Student: The target is a redoxin domain-containing protein from Algoriphagus: MKETILIILLFLSITFQGFSQRIEDLSTTDVISGKVITLGEIPINKGLILISHSMECPFADMYANRLKFLISEYSSQGFAFHLINPSKEENQTPETLKTFMQESGISVPYLLDPEQEWTKYFKITKIPEVILITNGENGFEIAYRGAFDNNPQAEGSVTDRYFERAINQILKGQKPGPPQVRAMGCNVKTF

The starting minibinder is: MSELAKKAYKLVLRIKEKVESGEIKGIDIRLLENYLELIEEGELDEEEIEMMIESLLKEIEAKQ

Here is the predicted structure of the unmutated complex.
């Protein structure tokens, strides 16, 4: 009886282990290049920065200039920026999204997420929401997630730049603190 | 739920109605719709609500 129960428990633990998605296996289409990218194949120096986006979200529009600044400041310092769209809107086609990005002057990969595989893995709930990923001695880790700063609508009234602080802590060889600040933005509908 | 959240919701709703009627110009109605949702769902704390209202009113004043 004891041995039978132990064997059943071992079988249950094995089956549960088989359901995990590995971060490096996450894969989707970049509308800018038209190619499939896999997260584990993205060259990561200091970090990979994923930022949720949608053409339909006014908070994403408000952050556009601040995002351009962050890309221009930190891309040469070893940070790769990628936008990801968790939306399943018929008017946000690959062609429309590519045109939007060209007109916005933001020049980074733009990832589709039509099955919300990435959205669900990272538990993205807001647009925009920042996910800063590092690949260090313990493998891939989320070093920071959440808001850019404390005021989407009024850049001139920003008093706390959470994401820039996190980036600068990584550049100093430190872990971000706090590692998470709740984003204000459009809700992501999960399906 | 909070008294501040209830007051903020009513204010944003009134602003949305004035944007729809054309009384207030230059404000993105999608922003107002998102604020109403965030307030209703309890997604904003009191400091966030205060900053949102201040920023919204400043933008309205600047764009009239």
């Amino acid at each position: 009886m004891k041995e039978t129960i132990l064997i059943i428990l071992l079988f249950l633990s094995i089956t549960f282990q088989g359901f995990s998605q590995r971060i490096e296996d996450l894969s989707t289409t970049d509308v800018i290049s038209g190619k499939v990218i896999t997260l584990g194949e993205i060259p990561i120096n200091k970090g990979l920065i994923l930022i949720s986006h949608s053409m339909e979200c006014p908070f994403a529009d408000m952050y556009a200039n601040r995002l351009k600044f962050l890309i221009s400041e930190y891309s040469s310092q070893g940070f790769a920026f990628h936008l990801i769209n968790p939306s399943k809107e018929e008017n946000q086609t690959p062609e429309t999204l590519k045109t939007f990005m060209q007109e916005s002057g933001i020049s980074v990969p733009y990832l589709l997420d039509p099955e919300q595989e990435w959205t669900k893995y990272f538990k993205i709930t807001k647009i925009p929401e920042v996910i800063l990923i590092t690949n260090g001695e313990n493998g891939f880790e989320i070093a920071y997630r959440g808001a850019f700063d404390n005021n989407p609508q009024a850049e001139g009234s920003v008093t706390d730049r959470y994401f820039e602080r996190a980036i600068n802590q990584i550049l100093k060889g430190q872990k971000p603190g706090p590692p998470q600040v709740r984003a204000m933005g459009c809700n992501v509908k999960t399906f | 739920m909070s008294e501040l959240a209830k007051k903020a919701y009513k204010l944003v709703l009134r602003i949305k109605e004035k944007v729809e009627s054309g009384e207030i110009k230059g404000i993105d109605i999608r922003l107002l719709e998102n604020y109403l949702e965030l307030i209703e769902e309890g997604e904003l704390d009191e400091e966030e609500i205060e900053m949102m209202i201040e920023s919204l009113l400043k933008e309205i004043e600047a764009k009239q």

All structures and binding effects here are predicted, not measured.

Do the binder substitutions R30->A, E37->D and D45->W together improve binding?

Tutor: No, predicted binding is far worse. In helix 2, R30 originally lies against target P58, forms a salt bridge with D61 and hydrogen-bonds to the E56 backbone. Binder E37 hydrogen-bonds to target N187, and loop residue D45 pairs with target R182. The variant has no reliable placement. Losing charges and reach could explain that, but no single substitution can be blamed.

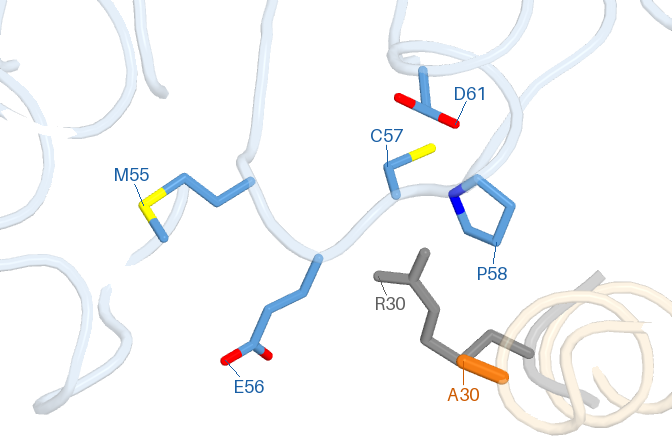
R30->A near target E56, P58 and D61, with the old side chain gray, the new one orange and target residues blue. In every panel, a dashed line is a polar contact in that particular model; some don't hold up in repeat predictions, and the text doesn't count them.

Student: Explain what E43->Q does to binding.

Tutor: It greatly impairs predicted binding. E43, in the loop after helix 2, has a salt bridge with target K126 and a backbone hydrogen bond to R182. With neutral glutamine the binder sits differently, its backbone bonding to target N187 instead. The charge may help set the orientation.

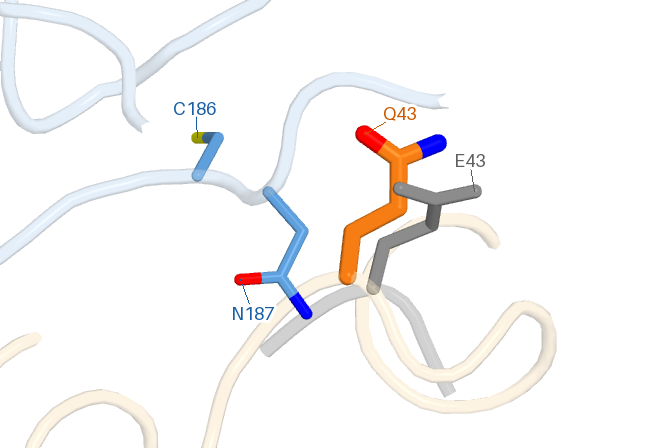
E43->Q near target C186 and N187, with the old binder laid onto the new pose.

Student: Does E43->W reduce binding?

Tutor: Yes, sharply in the prediction, and no dependable pose emerges. Tryptophan is bulky and, like glutamine, cannot pair with target K126, so this loop position seems to prefer an acid.

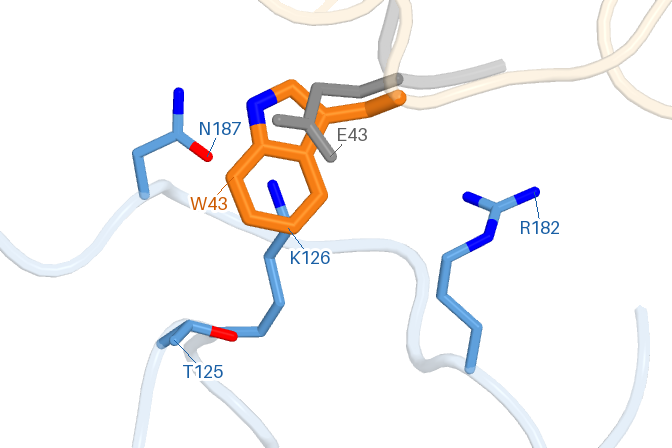
E43->W near target K126, R182 and N187, laid onto the earlier pose.

Student: Which direction does binding move with E46->K?

Tutor: Upward, as modelled, so it joins the baseline. Neither residue at this helix 3 position touches the target consistently, so contacts don't explain the gain. Lysine might ease repulsion within an acidic stretch of the binder.

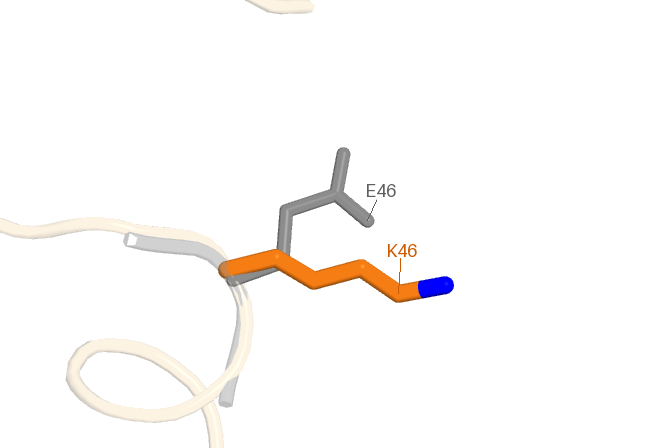
E46->K, with no target residue close enough to draw.

Student: Is the design adding L4->F, K7->R and D45->T better, worse or tied?

Tutor: Better in predicted binding, and all three are carried forward. Positions 4 and 7, in helix 1, have no lasting target contact before or after. T45 only grazes target R182, giving up the salt bridge of D45. Elsewhere, binder R30 now pairs with target E56, N34 meets target C186, and D28 moves away from the like-charged target D61. Binder L31 loses target F59, and E43 loses K126. Which substitution helps is unresolved.

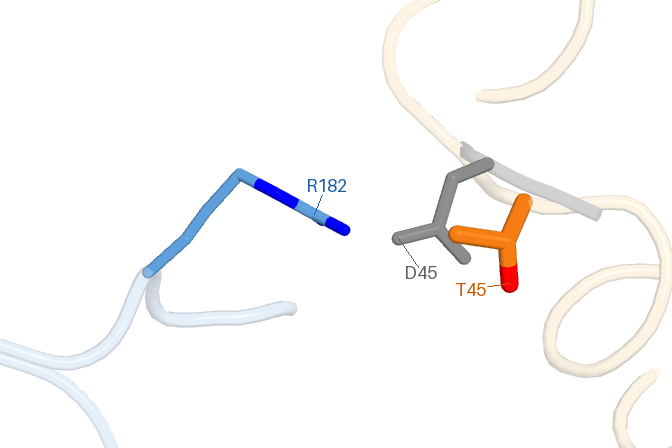
D45->T beside target R182.

Student: How does binding shift, if at all, with E41->N?

Tutor: The prediction hardly shifts, so the baseline stays. E41, in helix 2, has a salt bridge with target K126 and a hydrogen bond to N187. The shorter, neutral asparagine merely brushes N187. However, binder E43 regains K126, which may compensate.

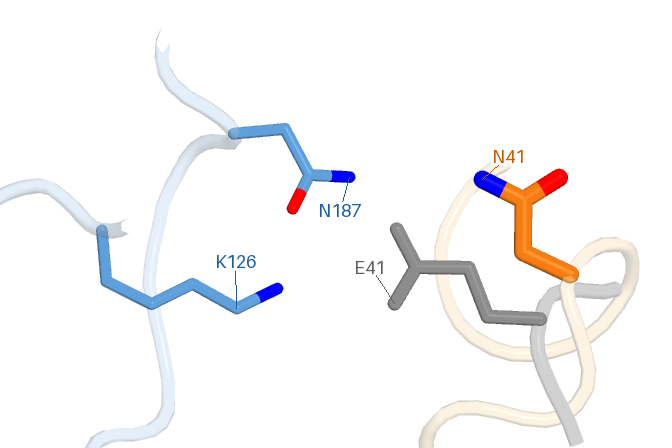
E41->N near target K126 and N187.

Student: Do R30->K, L38->M and E41->D make it bind better?

Tutor: No, it is predicted to bind far worse, although many helix 2 contacts survive. K30 still meets target E56 and P58. M38 keeps leucine's contact with target F59 and adds M184. D41 holds target N187 but loses K126, which binder E43 picks up. These contacts don't account for so large a drop.

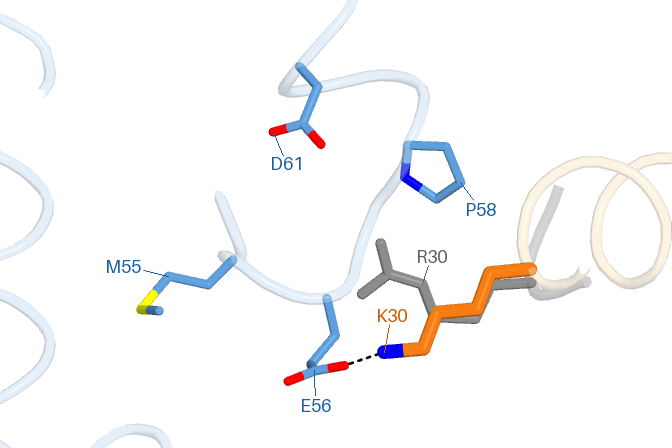
R30->K near target M55, E56, P58 and D61.

Student: What do R30->K, L31->M and M52->W do?

Tutor: They severely impair computed binding, leaving no trustworthy pose. In the baseline, L31 in helix 2 nestles against target P58 and M62, while M52 in helix 3 skims target Q153 and M184. Tryptophan could crowd that edge. R30->K appears in this design and the previous one, making it suspect, but it is never tested alone.

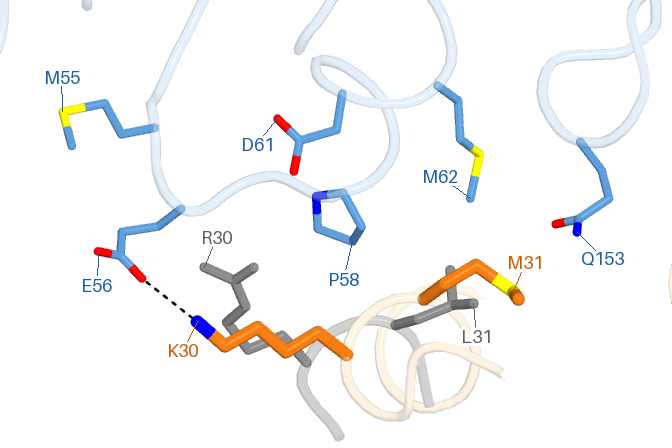
R30->K and L31->M near target E56, P58, M62 and Q153.

Student: Does Y35->K reduce binding?

Tutor: Yes, the predicted loss is large. Y35, in helix 2, rests its ring against target F59 and hydrogen-bonds to Q153. With lysine the binder adopts another pose, and K35 has only glancing contact with target P58. A flexible, charged side chain is probably a poor partner for the phenylalanine ring.

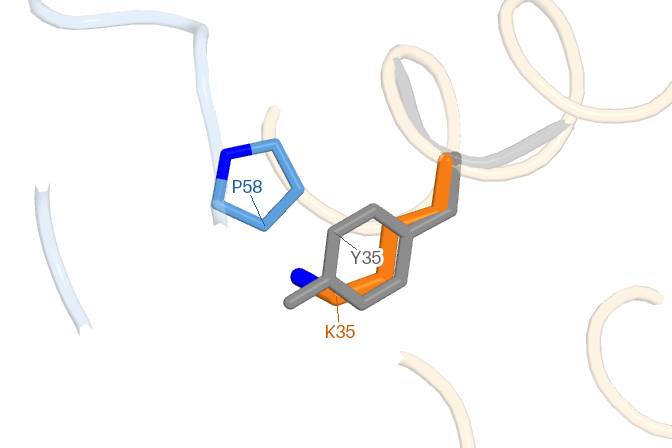
Y35->K near target P58, with the old binder laid onto the new pose.

Student: Which way does binding move with E37->P?

Tutor: Steeply downward in the model. The hydrogen bond from E37 to target N187 disappears, and proline makes no stable contact. Binder R30 also loses target E56, and L38 loses F59, though L31 gains F59 and Q153. Proline lacks the backbone hydrogen a helix needs, so it plausibly distorts helix 2.

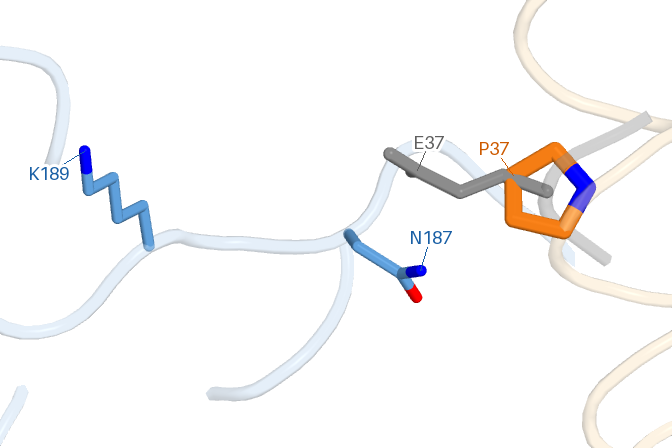
E37->P near target N187 and K189.

Student: How would you tag S55->K: better, worse or tie?

Tutor: Worse, by a wide predicted margin. S55, in helix 3, fits against target Q153. Lysine contacts target A154 instead, while binder M51 loses target N151 and L38 gains M184. The longer side chain may disturb how this helix seats.

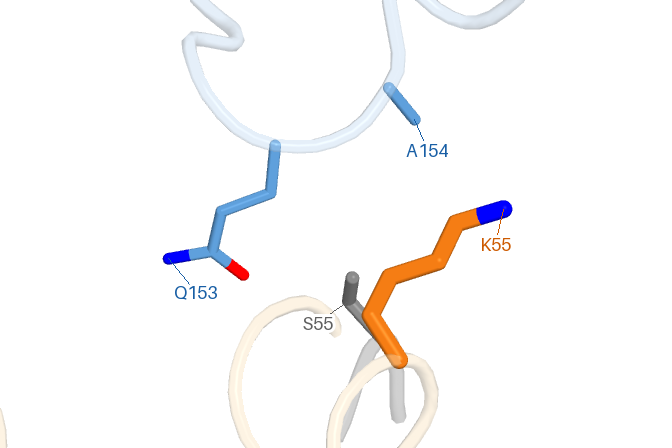
S55->K near target Q153 and A154.

Student: How does binding shift with L38->I, E48->D and S55->H?

Tutor: It is predicted to fall a long way, with no convincing placement. L38 normally contacts target F59, and E48, in helix 3, pairs with target R182 and lies along M184. Isoleucine changes the shape, aspartate shortens the reach, and histidine adds bulk where serine meets target Q153. Any of these could contribute.

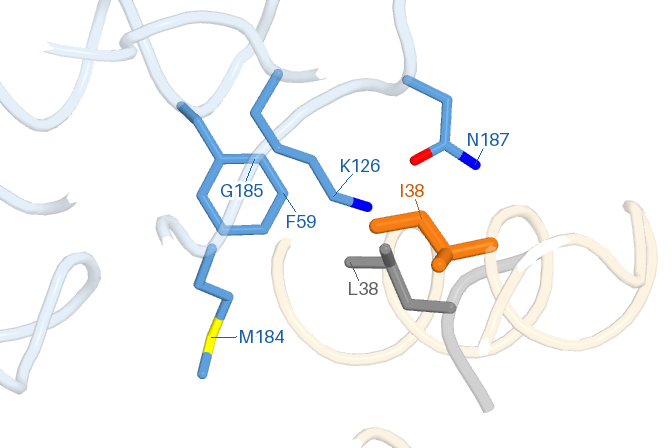
L38->I near target F59, M184 and N187.

Student: Does L11->F make it bind better?

Tutor: Yes, predicted binding goes up, and this becomes the baseline. Neither side chain at this helix 1 position keeps contact with the target. The ring might improve the binder's internal packing, but the interface offers no explanation.

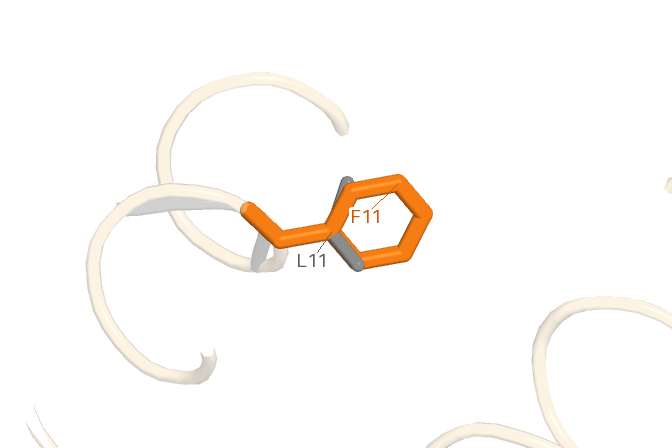
L11->F, with no target residue close enough to draw.

Student: Explain what E43->Q does on this baseline.

Tutor: It impairs predicted binding, though less drastically than before. Here E43 has no salt bridge to lose, and glutamine keeps the backbone hydrogen bond to target R182. Binder R30 does lose its packing against target E56. Perhaps the acid helps through longer-range attraction to target K126 and R182.

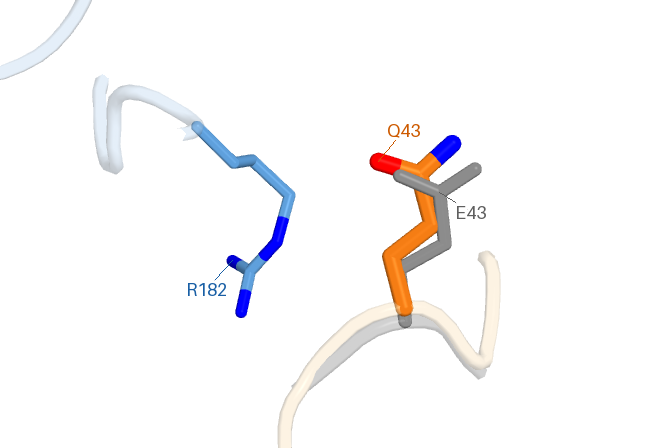
E43->Q beside target R182.

Student: Does R30->Y reduce binding?

Tutor: Yes, heavily in the prediction, and the binder cannot be placed with confidence. Arginine lies along target E56 and P58 and offers E56 a positive charge. Tyrosine is neutral and stiffer, so it probably cannot fill both roles.

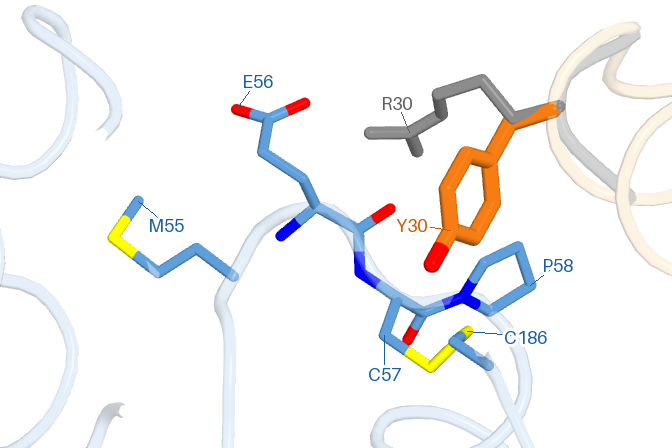
R30->Y near target E56, P58 and C186, laid onto the earlier pose.

Student: Which design is best overall?

Tutor: The one carrying L4->F, K7->R, L11->F, D45->T and E46->K: MSEFAKRAYKFVLRIKEKVESGEIKGIDIRLLENYLELIEEGELTKEEIEMMIESLLKEIEAKQ

Its interface is confidently modelled, and it is predicted to bind far better than the start, although these substitutions make little or no target contact.

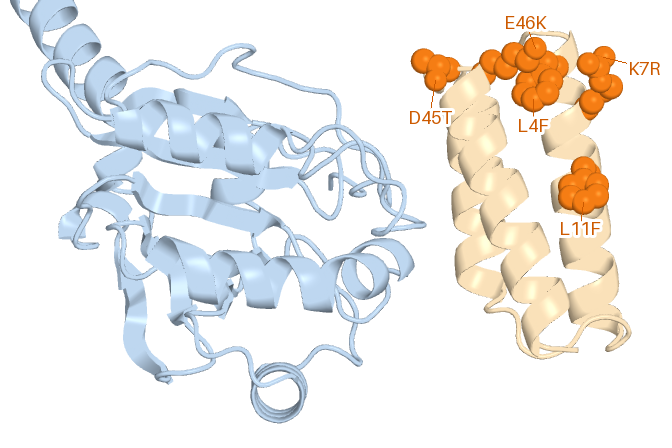
The final complex, with the target pale blue, the binder pale orange and substituted side chains as orange spheres.

Student: What does this target want from a binder?

Tutor: The predictions favor a helix presenting hydrophobic side chains to target P58, F59 and M62: aromatic Y35, flanked by L31 and L38. Around them, they favor R30 against target E56, E37 reaching target N187, an acidic E43 near target R182, and a small S55 beside target Q153. Binder E48 pairs with target R182, and L44 and M51 meet target M184 and N151, though none of these is tested alone. Position 41 tolerates asparagine, and 45 need not be acidic.

They disfavor proline within helix 2, lysine at 35 or 55, and replacing R30 or E43. Away from the interface, they favor F11 and K46, so the rest of the binder deserves attention too.